A valine on the face of a helix, with an isoleucine beside it and charged residues to either side, marks this site on the dipeptidase from Kribbella albertanoniae. The binder was an 88-residue helical miniprotein.

Target sequence: MPEIVSISDPVITQLPVVECWEPLIDLRTLAVLRLDERRADAEGAYAYLRRSVADRLIVAQTLLPRGLRLLIVEGYRPQDCRRICFDEYCDAVAPHVAGAAIDLTLATISGQELPLGSFGVDPVDVSEEVSRNRNILSAALGAVNLVSGPTEWWHWSFGDRHWAFTSNAAAAFYGPIPTLADGLKLH

Starting binder: MPENMLETIDEDIEYAPDAEEDPERFKFEAKIALAKMILFIEDFLESEEAQELKEEIREHLDNDDVKEQADFLKYAREKIEELLKEEQ

Predicted complex (target, then binder):
């Protein structure tokens, strides 16, 4: 059986990054993707993603059954690691720090969230309805080459280290972005 | 707002690379613009003619003929404008 590998495992965290410098964009300005505010931060970082990741979500949304939309909960999340440069410091990899990972679910066009389960919880048994909805999400996102782990139905990424490991790529092309301001200046 | 969405579609079309100079990037950018048109139709148009256009756009998402795709982008965008006026 394949072994589940944490995003904190050295086989992932030690993968090289050949940063492509694609900027973060504000999903709220696109008017095509729907965001939920449950994890909104004061700076609005939750609403940002690398451009090509956002583009892939747009395509994935057209692959969903009629009447369904992606509902994005959290995109970019900075990790303030500036203070760690002088000490040995565990450099815990924040899963969304590259602006290339998203937590998301499904909703109807009218805005009603579908049952896929609770974020951060991976129960042993789920109903047939929950399982079906998770399969709908994964089929659409898989068709645009996003990846997730087997125990994290909500978390998907493209181009970061986890994606590179899962896809057997030699390197990631999205690395950590320290702050939202840094992400907006990439080019 | 429907105007914001149309502006992002128009930006994709205007700033897409030349189809002959970079056909792979053109095909990707065209696919994004067409995907946004599908979503626009689903959100803001209801007529049977709009739904037929949506399905026609879906059939063109992966069209490899870049000249045909460039013509189709223009056609689909103009048709959306016509339908929007008729339904508003």
């Amino acid at each position: 059986m394949p072994e589940i590998v944490s995003i904190s495992d050295p086989v992932i965290t030690q993968l090289p990054v050949v940063e492509c410098w694609e900027p973060l964009i504000d999903l709220r300005t696109l008017a095509v993707l729907r965001l939920d505010e449950r994890r909104a931060d004061a700076e609005g970082a939750y609403a940002y993603l690398r451009r090509s990741v956002a583009d892939r979500l747009i395509v994935a949304q057209t692959l969903l059954p009629r009447g369904l939309r992606l509902l994005i909960v959290e995109g970019y999340r900075p990790q303030d690691c500036r203070r760690i440069c002088f000490d040995e410091y565990c450099d815990a990899v924040a899963p969304h720090v590259a602006g290339a990972a998203i937590d998301l679910t499904l909703a109807t066009i009218s805005g009603q969230e579908l049952p896929l389960g609770s974020f951060g919880v991976d129960p042993v048994d789920v109903s047939e309805e929950v399982s079906r909805n998770r399969n709908i999400l994964s089929a659409a996102l898989g068709a645009v080459n996003l990846v997730s782990g087997p125990t994290e139905w909500w978390h998907w990424s493209f181009g970061d280290r986890h994606w590179a490991f899962t896809s057997n790529a030699a390197a990631a092309f999205y690395g950590p972005i320290p702050t939202l301001a840094d992400g907006l200046k990439l080019h | 707002m429907p105007e914001n969405m149309l502006e992002t579609i128009d930006e994709d079309i205007e700033y897409a690379p030349d189809a002959e100079e970079d056909p792979e990037r053109f095909k990707f950018e065209a696919k994004i613009a067409l995907a946004k048109m599908i979503l626009f139709i689903e959100d803001f148009l209801e007529s049977e003619e709009a739904q037929e256009l949506k399905e026609e756009i879906r059939e063109h998402l992966d069209n490899d003929d870049v000249k045909e795709q460039a013509d189709f982008l223009k056609y689909a965008r103009e048709k959306i404008e016509e339908l929007l006026k008729e339904e508003q």

All structures were computed, and each mutation's effect was judged from a predicted interface score rather than measured.

The valine was target V59. At the start, binder helix 2 lay against it through K31 and A35, while F28 and I32 met target D55, K36 met target I58, and I38 and L39 met target T62. Binder E42 and D43 formed salt bridges with target R69. From helix 1, binder M5 touched the target loop at A31 and V32, and from helix 3, binder K54 sat near target R66. Mutations below all refer to the binder.

L39H, in helix 2, was superior to the start by the score and became the current lead. The leucine had touched only target T62. Histidine kept that contact, reached target V32 and Q61, and hydrogen-bonded to the backbone of target I58. A ring that can both pack and hydrogen-bond probably suited this partly polar spot. Elsewhere, binder E55 gained a salt bridge with target R66, although binder I38 left T62.

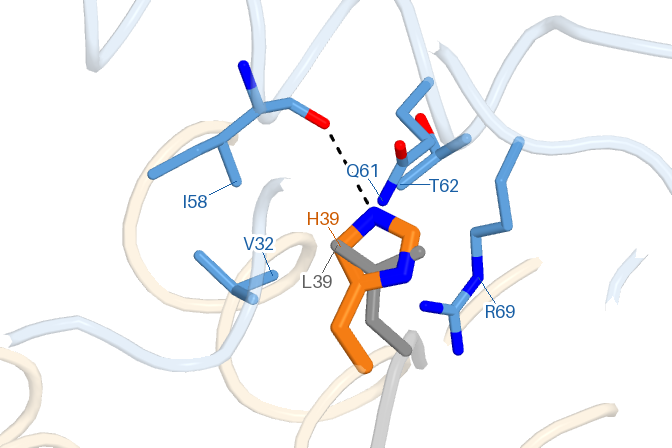
L39H near target V32, I58, Q61 and T62, with the old side chain in gray, the new one in orange and target residues in blue. In every panel, a dashed line is a polar contact in that particular model; some don't hold up in repeat predictions, and the text doesn't count them.

K31G/A35G scored as far inferior to the current lead, and the binder could no longer be placed reliably. Binder K31 had rested on target V59, and A35 on target I58 and V59. Glycine offers no side chain to cover this hydrophobic patch and tends to loosen helices, so either effect may have contributed.

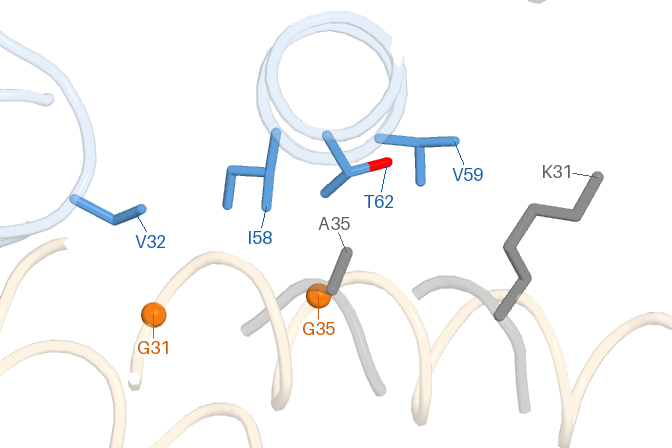
K31G and A35G beside target I58, V59 and T62.

The score put A35D/E55D far below the lead, with no dependable binding geometry. Aspartate at 35 would press a charge against target I58 and V59, a likely desolvation cost. Shortening binder residue 55 might also have broken its salt bridge to target R66.

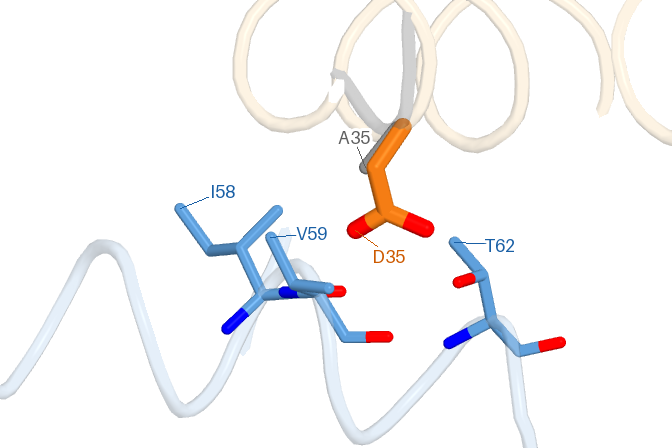
A35D laid onto the earlier design's pose, with target I58, V59 and T62.

Y15R/I32V/K54R proved far superior by the score and took over as the current lead. The smaller valine at binder position 32 stayed on target D55 but gave up V59, while binder F28 regained contact with D55 and I38 with target T62. Trimming the side chain may have let helix 2 settle more evenly. Binder R15 and R54, at positions that had lacked steady contacts, came near target R51 and R66 respectively. These like-charge pairings did not explain the gain, and no mutation could be credited alone.

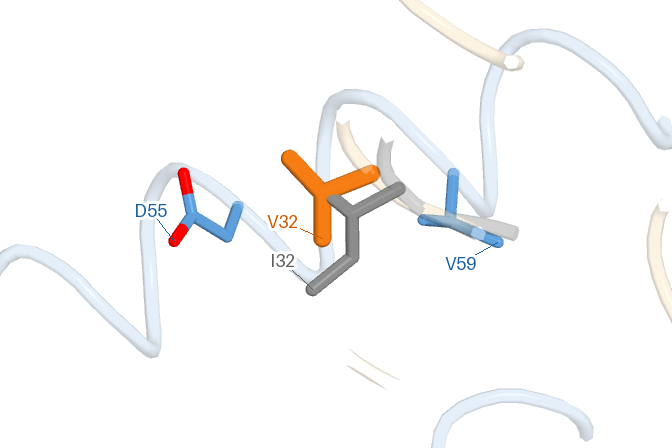
I32V next to target D55 and V59.

With N4Q/E42D, the design was superior by the score, and both mutations were carried forward. Binder N4 had made no lasting contact, whereas the longer glutamine reached target A31 and hydrogen-bonded to the backbone of target T29, plausibly anchoring the start of helix 1. Binder residue 42 switched its salt bridge from target R69 to R66, and binder R54 now lay against R66. The nearby acid may have made that arginine pair easier to accommodate.

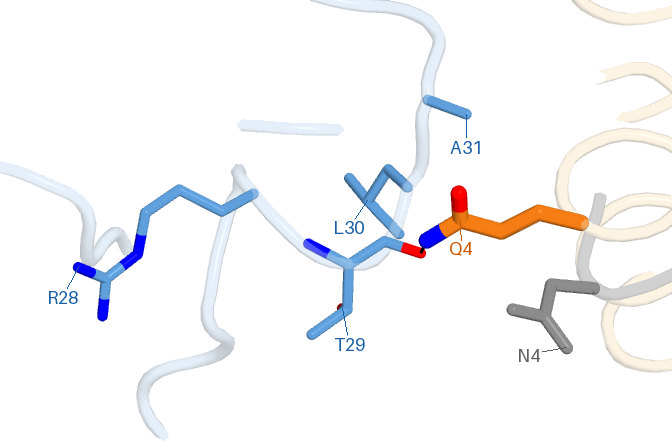
N4Q alongside target R28, T29, L30 and A31.

K36A/A70L left the score essentially unchanged, and the lead was kept. Binder K36 had lain across target V32 and I58, which alanine only grazed. Position 70, in helix 4, had no steady target contact in either form. New backbone hydrogen bonds, from binder Q4 to target R28 and from binder T8 to target L30, may have offset the lost packing.

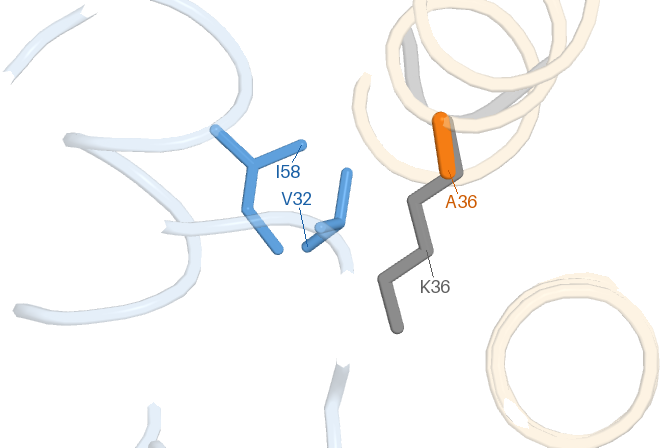
K36A facing target V32 and I58.

For T8E/F28R/H39V, the score was level with the lead, which stayed. Arginine at 28 gave up the phenylalanine's contacts with target D55 and R56. Valine at 39 retained target V32 and lost Q61, T62 and the hydrogen bond to I58, though its backbone bonded to target R69. Glutamate at 8 kept target L30 and added packing and a hydrogen bond at the backbone of target A31. Gains and losses may have cancelled, so binder F28 and H39 were replaceable, at least in this combination.

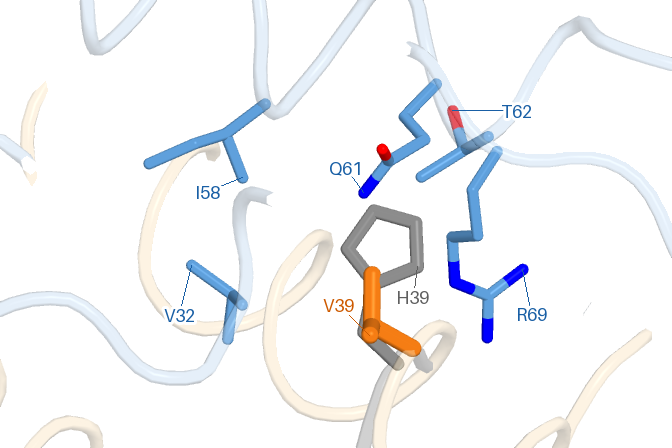
H39V among target V32, I58, Q61, T62 and R69.

V32F/I38V was far inferior by the score. Valine at 38 still met target T62, and phenylalanine at 32 added target V59 to its contact with D55. However, binder F28 came off target D55 and R56, and binder Q4 lost its bond to target T29. The bulky ring may have levered its neighbors away, consistent with the earlier gain that accompanied a smaller residue here, though I38V could have shared the blame.

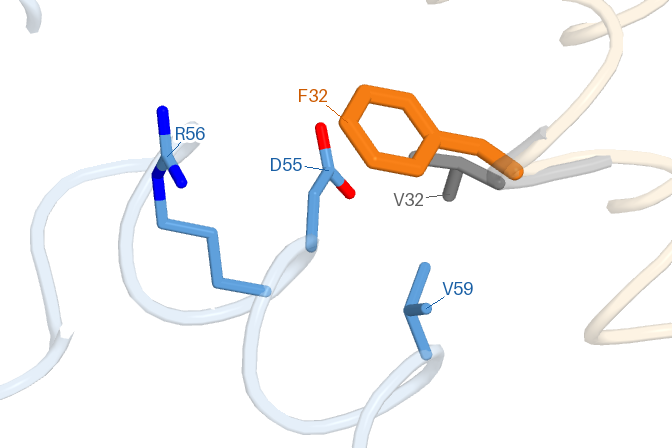
V32F against target D55, R56 and V59.

The score marked T8I/R54T as inferior. Isoleucine at 8 touched target L30 just as threonine had, but the short threonine at 54 no longer reached target R66. Binder D42 lost its salt bridge to R66, and binder Q4 its bond to target T29. Removing a like-charge pair thus brought no net benefit, perhaps because the arginine's packing had helped position R66.

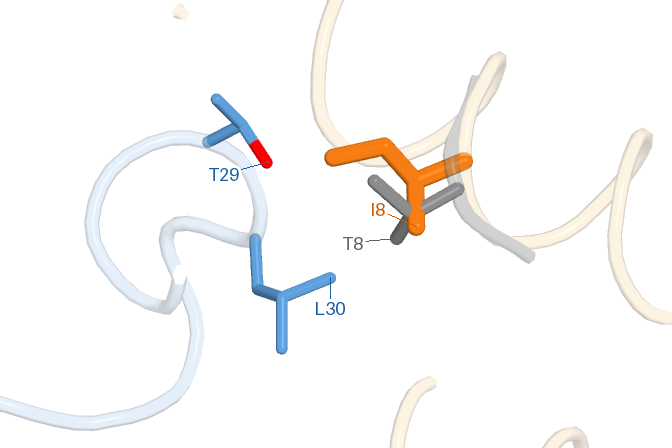
T8I near target T29 and L30.

E29R/A35F/E55A came out far inferior, and its placement on the target was uncertain. Binder E29 had been near the like-charged target D55, so arginine looked reasonable electrostatically, and binder E55 had been only skimming target R66. The likeliest problem was phenylalanine at 35, which probably could not fit where alanine had nestled against target I58 and V59.

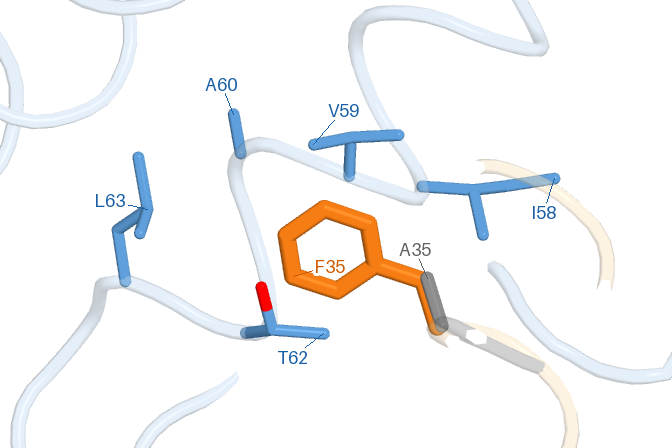
A35F laid onto the earlier design's pose, with target I58, V59 and T62.

M5K/R54M/K79R was also inferior by the score. Lysine at 5 kept target A31 but lost V32, and a charged tip is a poorer match than methionine for that nonpolar loop. Binder Q4 and T8 lost their hold on the target too. Methionine at 54 only brushed target R66, suggesting that length alone did not replace arginine. Position 79 made no steady contact before or after.

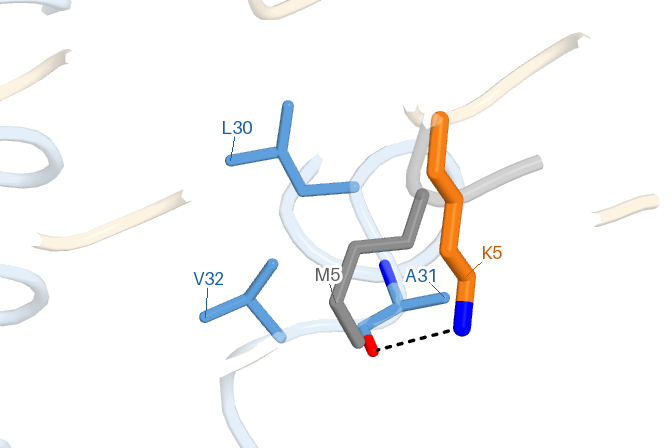
M5K beside target L30, A31 and V32.

By the score, E29K/H39K/D42W was far inferior, and no trustworthy complex emerged. Lysine at 39 replaced the ring that had fitted among target V32, Q61 and T62, bringing positive charge toward an arginine-rich area. Tryptophan at 42 removed the acid that had paired with target R66. Any relief of repulsion between binder position 29 and target D55 did not rescue the variant.

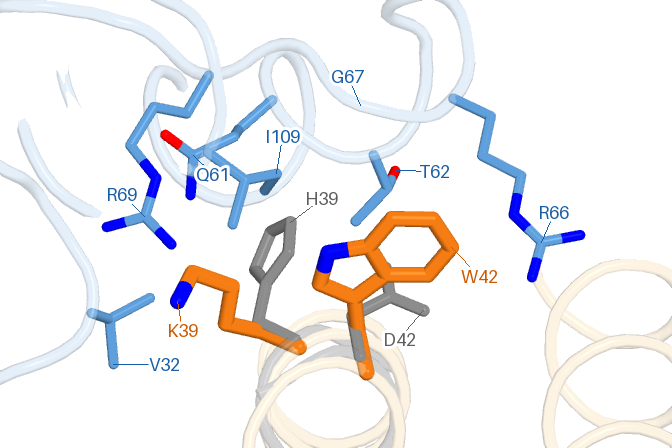
H39K and D42W with target V32, Q61, T62, R66 and R69.

Q51E, in helix 3, made no appreciable difference to the score and was not retained. The binder's hydrogen bond to target R66 became a salt bridge. With binder D42 already paired to that arginine, another acid may have had little to add.

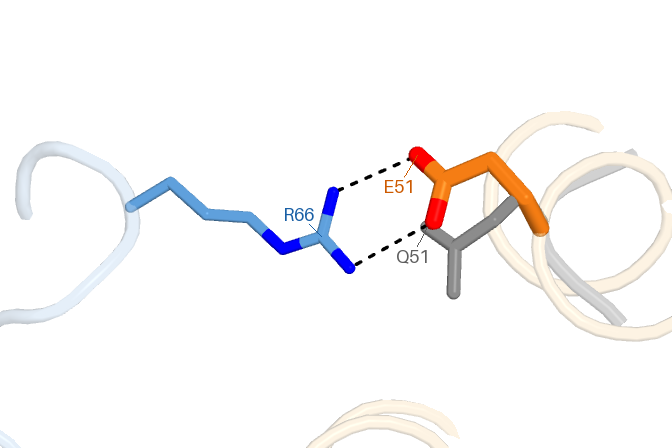
Q51E next to target R66.

H60K scored about the same as the current lead, which remained in place. Neither residue at this helix 3 position contacted the target steadily, consistent with the neutral result.

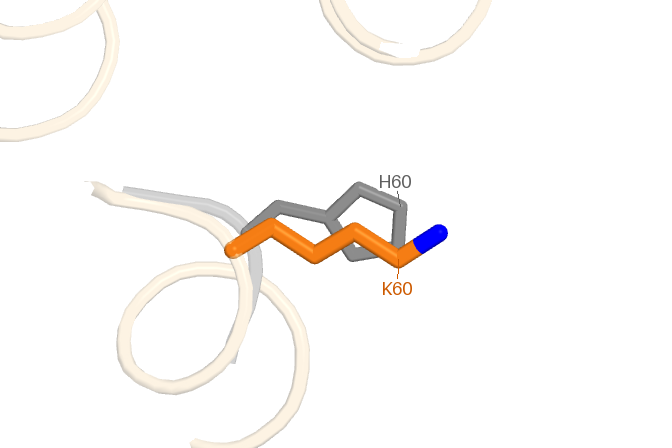
H60K, with no target residue close enough to be drawn.

K31P/E55K fell far short of the lead by the score. Proline hardly reached target V59, where the lysine had lain, and it probably distorted helix 2, since binder F28 also left target D55 and R56. Lysine at 55 lost the glutamate's slight contact with target R66 and added positive charge on that side of the binder.

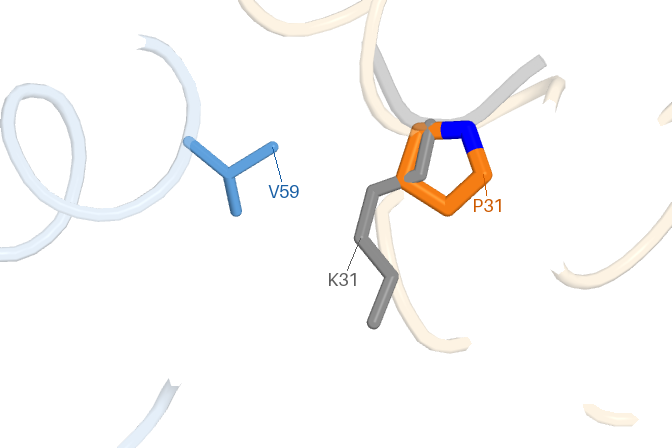
K31P opposite target V59.

T8V/K31R/R54Q gave an inferior score. Valine at 8 preserved contact with target L30, as arginine at 31 did with target V59, but glutamine at 54 did not hold target R66. Binder R58 moved against R66 instead. Binder Q4 and M5 slipped off target A31, and binder K36 off target V32, so the cost may have been spread across the interface.

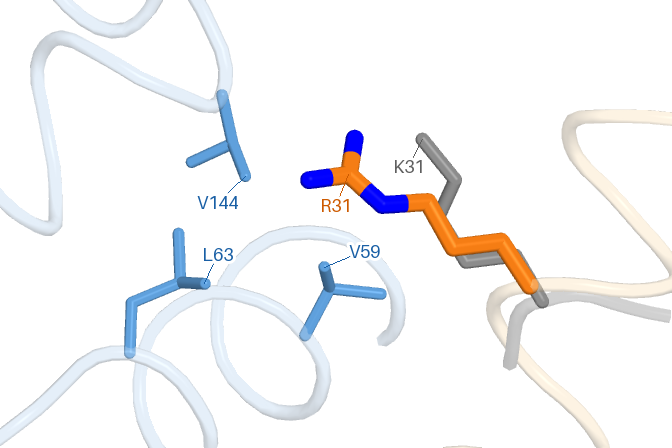
K31R with target V59, L63 and V144.

E29W/Q51I/R54M was inferior by the score. Tryptophan at 29 removed the like-charge approach to target D55 without making a steady contact. Isoleucine at 51 could not keep the hydrogen bond to target R66, and both it and methionine at 54 made only glancing contact there. Nonpolar side chains seemed poor partners for this arginine.

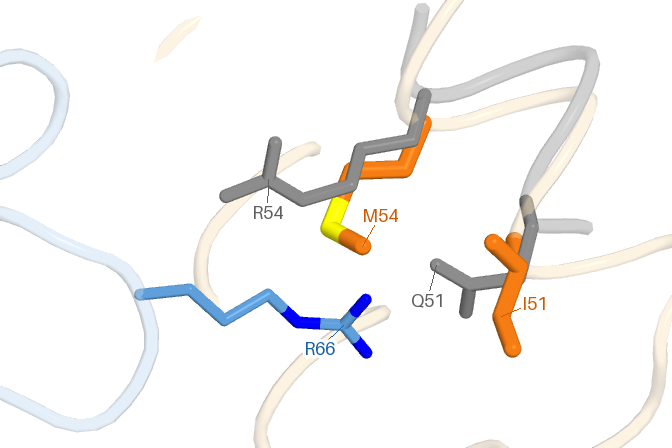
Q51I and R54M near target R66.

The best design overall was N4Q/Y15R/I32V/L39H/E42D/K54R, which was far superior to the start by the score and had a confidently predicted interface.

Final binder: MPEQMLETIDEDIERAPDAEEDPERFKFEAKVALAKMIHFIDDFLESEEAQELREEIREHLDNDDVKEQADFLKYAREKIEELLKEEQ

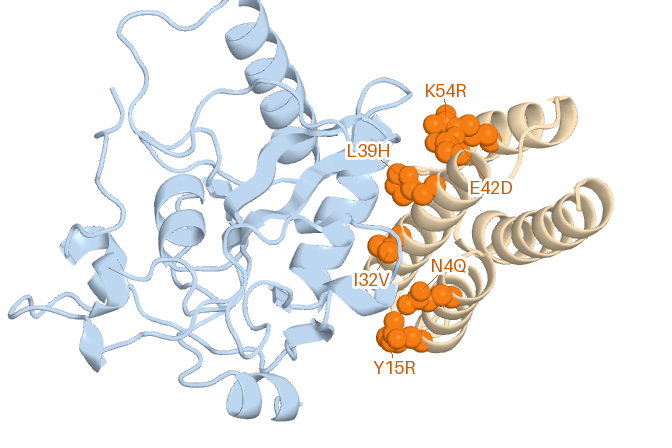
The final complex, with the target in pale blue, the binder in pale orange and side chains that differ from the start as orange spheres.

The predictions favored an intact helix 2 lying close against target D55, I58, V59 and T62. That meant a long side chain such as lysine at binder position 31, a compact valine at 32 and alanine at 35. Histidine at 39, combining packing with a hydrogen bond to the target backbone, was the only mutation shown to help by itself, although valine was tolerated alongside other changes. On one flank, the favored design held target T29 to V32 with glutamine at binder position 4 and methionine at 5. On the other, it met target R66 and R69 with acids at binder positions 42 and 43, a polar residue at 51 and arginine at 54. Every variant that replaced that arginine was inferior, despite its like charge.

The predictions disfavored variants with glycine or proline in helix 2, charge or bulk at 35, an aromatic ring at 32, or lysine at 39 together with tryptophan at 42. These changes were all tested in combinations, so their individual costs remained inferences. Removing like-charge pairs never brought a predicted gain in the variants tried, and close fit along the central helix appeared to matter more.